Designing a minibinder against rubrerythrin

The target is rubrerythrin from Halanaerobiales.

Target sequence: MIFIKPWRCQICGETYFGSEAADRCPFCGADGENLKAAAHYLDYGVVEMSEQSRKDCLHALELENDNTVFYGKCAEAAENQVSESIFKRLKKQEAEHASLLEDMLGIETDELPDPDIPDNDYDRFEEANKHEKRAIDFYLKAARRAPELRVQQIFRALSDIEIEHLTMANSFKA

Starting binder sequence: QNFYENIDNLSLEELAKRFRKKILPQKDILVKEYVEYKKRRYGKDVTEEEALNKIIKVRFKIFLKRYRPDLAEEYIKLLKQ

Modelled complex:
């Protein structure tokens, strides 16, 4: 008999029910090492941050909001059901990251951008890869310069998630 | 001294007053950041008063959801007027 347990992601705070911790958080994409039995979850809420860390979190929020809209538009325009499902999942993960950053900063996003997107799925995944590569570089630098352990943890996790997005996108282009 | 002490016994109104006092020492930094962000990101001009009120509202909502969820629904209803 398999027993269902509540698992909670230390990165995004979402709870899922399962017999085992997943390899990756189904909500934000964080590595499974971040999934804890729900009783062990540490809730940080609004994070007291240095000026540099606040600037970095605001920039991260812009990147995540931009990607959320980009993937959403790609999902709506997707050429087939497989691409559609991938873009929808990516959109949801980026939105989860944006929500986390809003909570850390204590702000809300009022308006989202309305970017143009490429006219085919191949170019959409290529543009996504460019966005992800720039985000990875930024998140790694932000993690290294942050004095706050929670900010370091978040930016390392976001970098890891974006690396996984690149790996997945490359497999579908081939 | 300890903001979180005895918060379980306070009313929504009492908590709102206490929470505002917690934020005010930081207001110059937070307001400057918010105004600059809204201008740069969205091209919007907001007053310092509008910025401070929005900052307090959002942070207080987050605080209530975490520490007094019994009052969070009440507060959200009041914001909708």
């Amino acid at each position: 008999m398999i027993f269902i347990k509540p698992w909670r992601c230390q990165i995004c705070g979402e709870t899922y029910f399962g017999s085992e911790a997943a390899d990756r958080c189904p909500f934000c994409g964080a590595d499974g090492e971040n999934l804890k039995a729900a009783a062990h979850y540490l809730d940080y809420g609004v994070v007291e941050m240095s000026e540099q860390s606040r600037k970095d979190c605001l920039h991260a929020l812009e990147l995540e909001n931009d990607n959320t809209v980009f993937y959403g538009k790609c999902a709506e325009a997707a050429e087939n059901q497989v691409s559609e499902s991938i873009f929808k999942r990516l959109k949801k993960q980026e939105a989860e990251h944006a929500s986390l950053l809003e909570d850390m900063l204590g702000i809300e996003t009022d308006e989202l951008p309305d970017p143009d997107i490429p006219d085919n799925d191949y170019d959409r995944f290529e543009e996504a890869n460019k966005h992800e590569k720039r985000a990875i570089d930024f998140y790694l630098k932000a993690a290294r310069r942050a004095p706050e352990l929670r900010v370091q943890q978040i930016f390392r996790a976001l970098s890891d998630i974006e690396i996984e997005h690149l790996t997945m996108a490359n497999s579908f282009k081939a | 001294q300890n903001f979180y002490e005895n918060i379980d016994n306070l009313s929504l109104e009492e908590l709102a007053k206490r929470f505002r006092k917690k934020i005010l020492p930081q207001k110059d930094i937070l307001v400057k950041e918010y105004v600059e962000y809204k201008k740069r990101r969205y091209g919007k001009d907001v007053t310092e008063e509008e910025a401070l009120n929005k900052i307090i509202k959002v942070r207080f909502k987050i605080f209530l959801k975490r520490y007094r969820p019994d009052l969070a629904e009440e507060y959200i209803k009041l914001l909708k007027q």

All structures here are computed, so every effect on binding is a prediction rather than a measurement.

1. Problem: The starting binder is the first reference. In its helix 2, Tyr37 rests against target Leu58 and Glu62. What does Y37H do to predicted affinity? Solution: It lowers it, so Tyr37 stays. The variant cannot be placed reliably on the target. Histidine, being smaller and more polar, probably covers Leu58 less well.

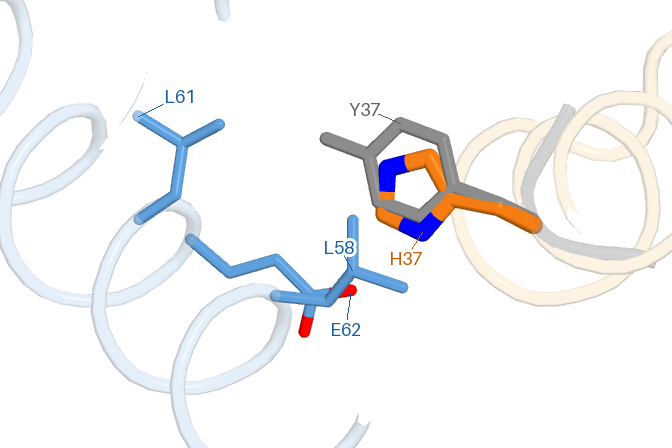
Y37H with target Leu58, Leu61 and Glu62, showing the old side chain in gray, the new in orange and target residues in blue. Here and below, any dashes link polar atoms that lie close in one sampled model; some don't hold up in repeat predictions, and the text doesn't count them.

2. Problem: Binder Lys77, in helix 4, has no lasting contact with the target. Is K77E expected to weaken or strengthen the grip? Solution: Neither, the predicted grip is essentially unchanged. Glutamate finds no partner either, which likely explains why reversing the charge matters so little. The reference stands.

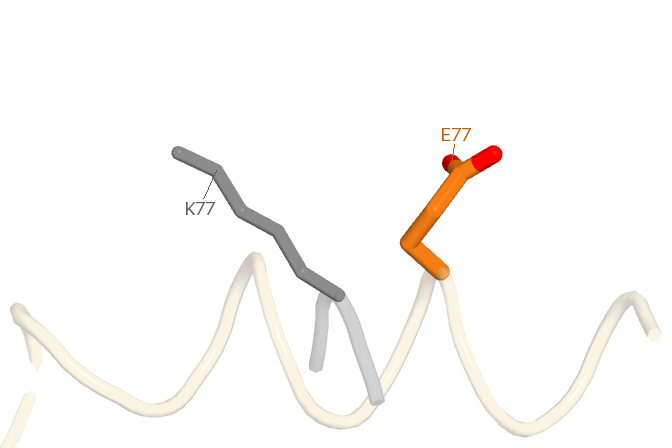
K77E, with no target residue near enough to draw.

3. Problem: Binder Tyr42, in helix 2, lies against target Glu111 and hydrogen-bonds to its backbone. Should the Y42L design bind worse than the reference? Solution: Yes, it is predicted to bind far worse, and Tyr42 stays. No dependable binding position emerges. Leucine lacks both the ring and the hydroxyl, so it may be unable to hold this target loop.

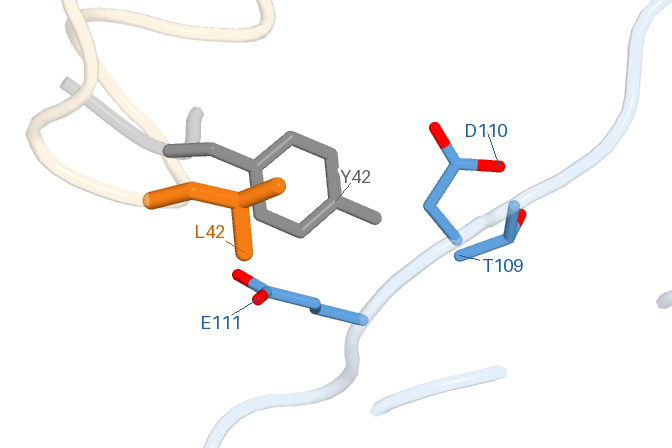
Y42L with target Thr109, Asp110 and Glu111.

4. Problem: Binder Arg41, in helix 2, touches target Glu62 and forms a salt bridge with Asp66. Binder Arg66, in helix 3, touches target Gly45 and holds Asp43 by a salt bridge and a backbone hydrogen bond. What does R41Q/R66Q do to computed affinity? Solution: It leaves it about the same, and the reference stands. Both salt bridges go, but Gln41 still touches Glu62 and Gln66 keeps the backbone bond. Those surviving contacts, with some shifts nearby, may make the two charges dispensable.

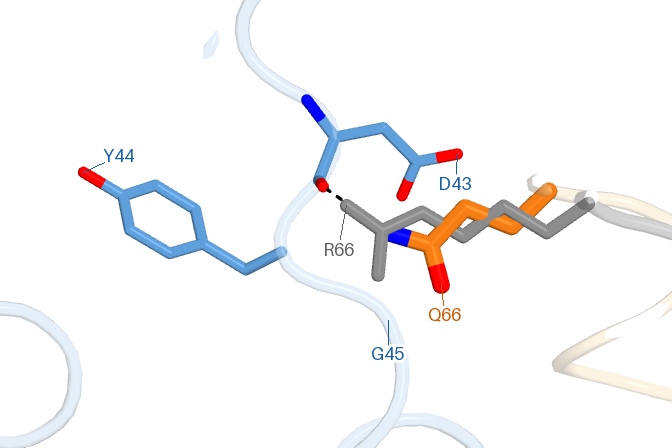
R66Q with target Asp43, Tyr44 and Gly45.

5. Problem: Asn9 lies in a binder loop and does not engage the target. Does N9E loosen or tighten the modelled grip? Solution: Neither, it hardly changes. Glu9 also makes no regular contact, so its charge probably has little to act on. The replacement is not kept.

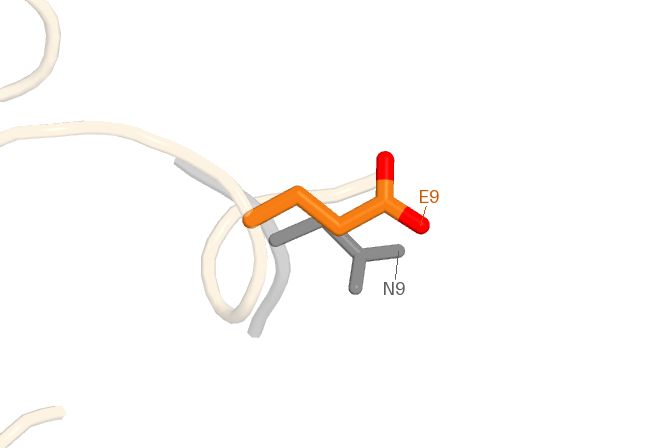
N9E, with no target residue within drawing range.

6. Problem: Binder Arg59, in helix 3, touches target Gly106 and hydrogen-bonds to the Leu105 backbone, close to the like charge of target Arg54. Should the R59F design bind worse than the reference? Solution: No, it is predicted to bind better and becomes the reference. Phe59 nestles against target Val46, Met104, Leu105 and Gly106. Binder Gln26 now reaches target Glu48 and binder Leu30 reaches target Arg54, though binder Glu33 and Lys54 each lose a salt bridge. The ring likely helps by covering a largely nonpolar patch while removing charge repulsion.

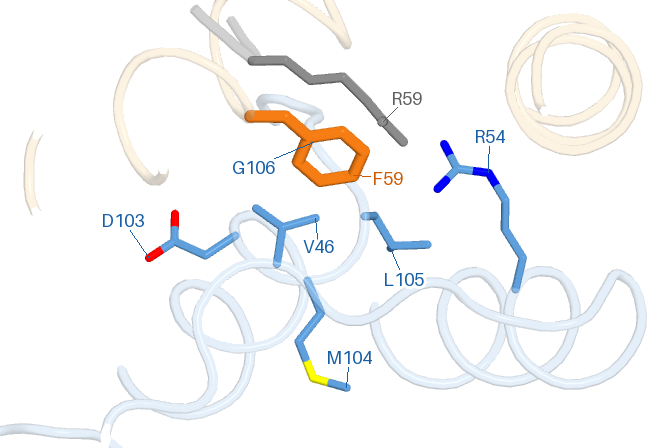
R59F with target Val46, Arg54 and Asp103 through Gly106.

7. Problem: Binder Arg40, in helix 2, forms a salt bridge with target Glu62, while binder Ile55, in helix 3, touches target Gly106. What does R40T/I55F do to predicted affinity? Solution: It lowers it sharply, and neither replacement is kept. The modelled complex is too uncertain to show new contacts. Threonine cannot form the salt bridge and phenylalanine may crowd the target loop, but their effects cannot be separated.

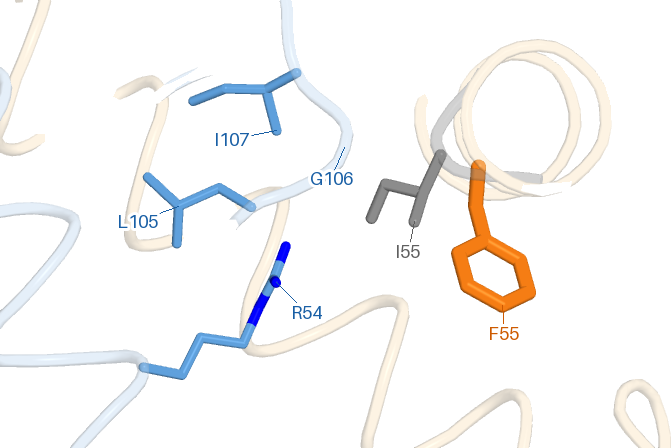
I55F, laid onto the earlier design's pose, with target Arg54, Leu105, Gly106 and Ile107.

8. Problem: Asp8, in a binder loop, has no consistent partner on the target. Is D8E expected to weaken or strengthen the grip? Solution: Neither, the predicted grip is much the same. Glutamate keeps the charge and gains no contact, so its extra length seems immaterial. The reference stands.

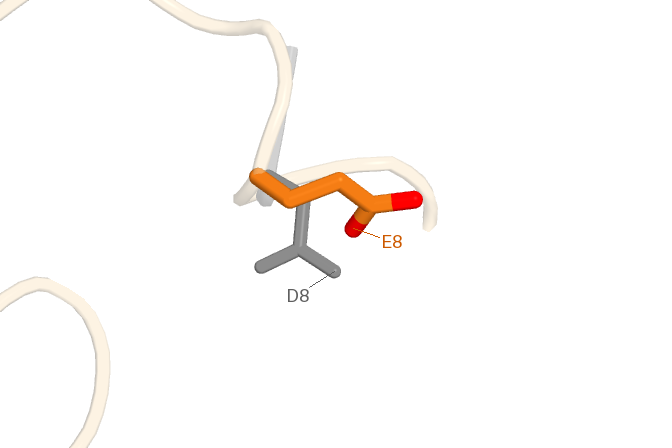
D8E, with the old binder laid onto the new pose and no target residue near enough to draw.

9. Problem: Binder Lys54, in helix 3, only grazes target Gly106 in the reference. Should the K54R design bind worse? Solution: No, it is predicted to bind about as well, and Lys54 stays. Arginine also just brushes Gly106, while binder Tyr37 gains contact with target Ile107. Exchanging positive side chains at so marginal a contact probably changes little.

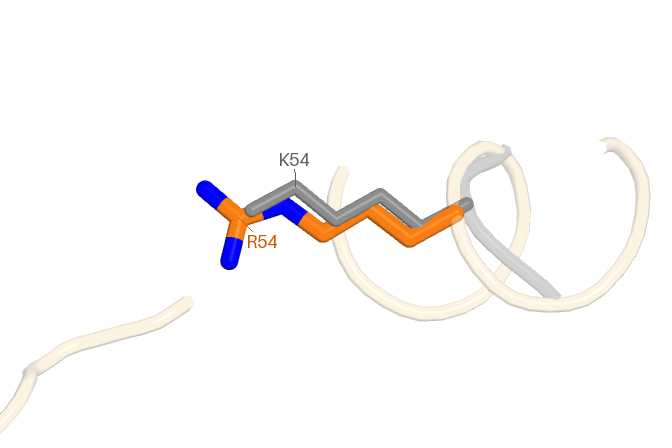
K54R, with no target residue close enough to show.

10. Problem: Binder Ile62, in helix 3, sits against target Val46 and Asp103. What does I62V do to computed affinity? Solution: It raises it, and this design becomes the reference. Val62 keeps both contacts and adds target Gly45. Among other shifts, binder Glu33 regains target Leu58 and its salt bridge to Arg54, and escapes the like charge of target Glu51, although binder Lys32 loses its bridge to that glutamate. The smaller side chain may let the helices settle more comfortably.

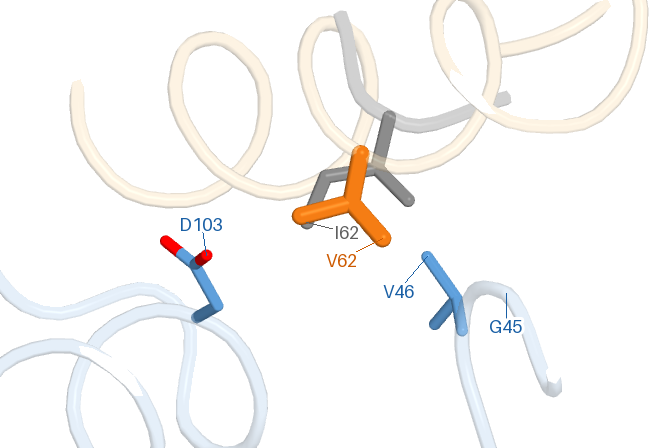
I62V with target Gly45, Val46 and Asp103.

11. Problem: Gln26, in a binder loop, touches target Glu48, while binder Ile29, in helix 2, has no stable target contact. Does Q26R/I29M weaken or strengthen the modelled grip? Solution: It strengthens it, and both replacements enter the reference. Arg26 keeps the Glu48 contact and adds a salt bridge, while Met29 reaches target Arg54. Charge pairing, added packing or both could account for the gain.

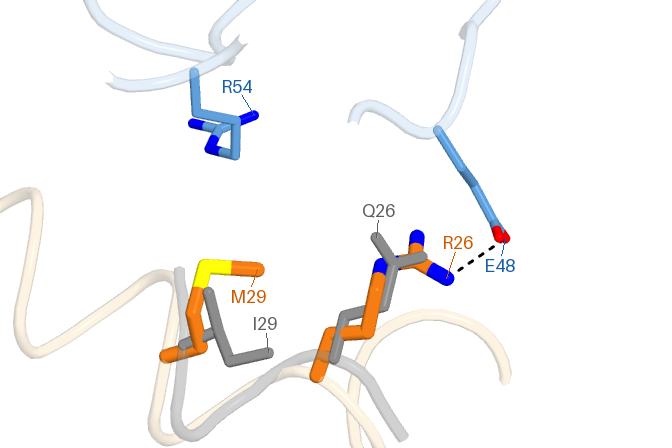
Q26R/I29M with target Glu48 and Arg54.

12. Problem: Binder Glu36, in helix 2, has no regular target partner. Binder Arg66 touches target Asp43 and Gly45 and hydrogen-bonds to the Asp43 backbone. Should the E36D/R66N design bind worse than the reference? Solution: Yes, far worse by prediction, so it is dropped. Its placement on the target is unreliable. Asparagine may be too short for the bond that arginine and glutamine both make, and aspartate may destabilize helix 2, but neither is tested alone.

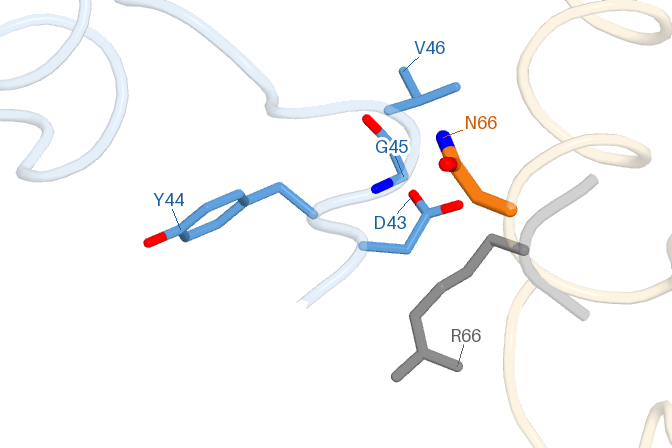
R66N, laid onto the earlier design's pose, with target Asp43 through Val46.

13. Problem: Binder Val58, in helix 3, leans on target Gly106 and Glu108. What does V58G do to predicted affinity? Solution: It lowers it greatly, so Val58 stays. Glycine scarcely reaches Gly106. Binder Lys61 and Arg66 gain polar contacts, but binder Lys38 and Arg41 lose hydrogen bonds to the target backbone. Removing the side chain probably leaves a gap and makes the helix less stable.

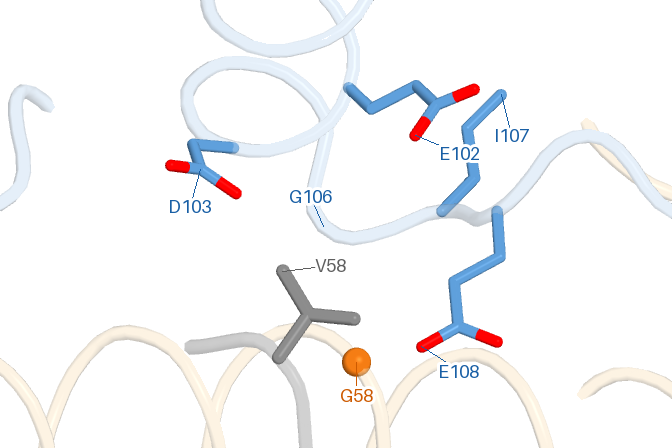
V58G with target Glu102, Asp103 and Gly106 through Glu108.

14. Problem: Binder Lys77 and Leu78, in helix 4, make no sustained contact with the target. Is K77E/L78K expected to weaken or strengthen the grip? Solution: Neither, the predicted grip is essentially unchanged. The new residues do not engage the target either, presumably because they lie outside the interface. The reference stands.

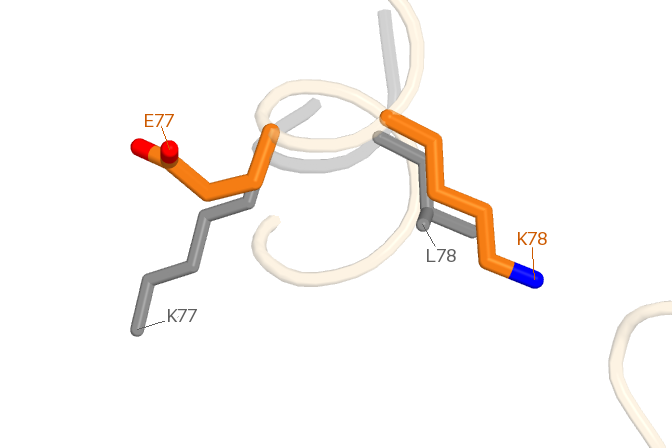
K77E/L78K, with no target residue near enough to draw.

15. Problem: Binder Arg26 forms its salt bridge with target Glu48. Binder Tyr42 now lies against target Thr109, Asp110 and Leu112 and hydrogen-bonds to the Asp110 backbone. Should the R26Q/Y42L design bind worse than the reference? Solution: Yes, it is predicted to bind far worse and is set aside. Gln26 loses hold of the target, and Leu42 touches target Glu111 and Pro113 with no hydrogen bond. Design 3 suggests that losing tyrosine could explain much of the drop, though the missing salt bridge may contribute.

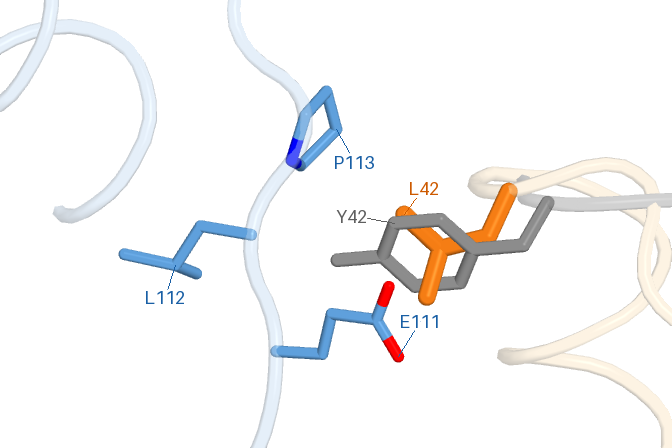
Y42L, with the old binder laid onto the new pose, beside target Glu111, Leu112 and Pro113.

16. Problem: Binder Glu49, in helix 3, has no persistent target contact. What does E49D do to computed affinity? Solution: It leaves it about the same, and the reference stands. Aspartate keeps the charge and likewise has no partner, so the shortening is probably of little consequence.

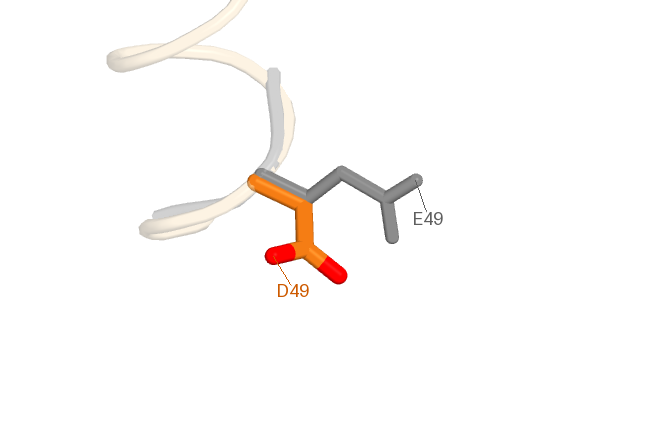
E49D, with no target residue close enough to show.

The best binder overall is design 11, which carries Q26R/I29M/R59F/I62V. It is predicted to bind far better than the starting binder, and its interface is modelled with confidence.

Final binder sequence: QNFYENIDNLSLEELAKRFRKKILPRKDMLVKEYVEYKKRRYGKDVTEEEALNKIIKVFFKVFLKRYRPDLAEEYIKLLKQ

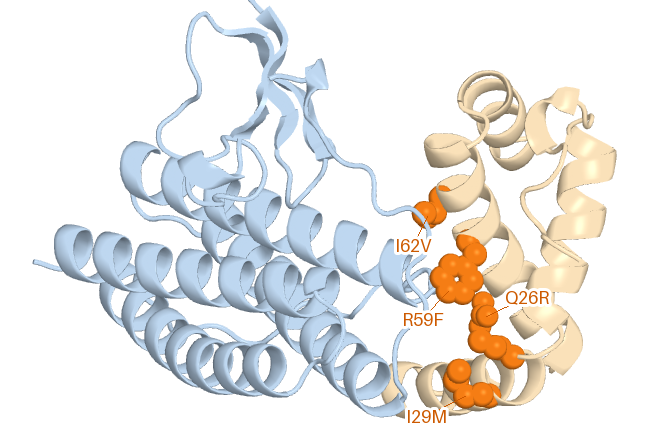
The whole final complex, with the target pale blue, the binder pale orange and side chains that differ from the start as orange spheres.

The predictions favor a binder that meets this target with helices 2 and 3, setting nonpolar side chains against its loops and positive ones near its acidic residues. In helix 3, they favor Val58 and Phe59 around target Gly106, with the ring preferable to a positive charge near target Arg54. At binder position 62, valine suits target Gly45 and Val46 better than isoleucine does. Position 66 appears to need a hydrogen-bond donor long enough to reach the target Asp43 backbone, such as arginine or glutamine.

In helix 2, the predictions favor Tyr37 over target Leu58, Glu62 and Ile107, and Tyr42 along the target loop from Thr109 to Leu112. Binder Arg26 and Met29, favored as a pair, extend the interface to target Glu48 and Arg54. Binder Glu33 and Arg40 offer opposite charges to target Arg54 and Glu62 respectively, although neither is tested alone and not every salt bridge seems necessary.

The replacements to avoid are histidine at binder position 37, leucine at 42, glycine at 58, and the combinations R40T/I55F and E36D/R66N. Those tried outside the interface, at binder positions 8, 9, 49, 77 and 78, bring no predicted gain.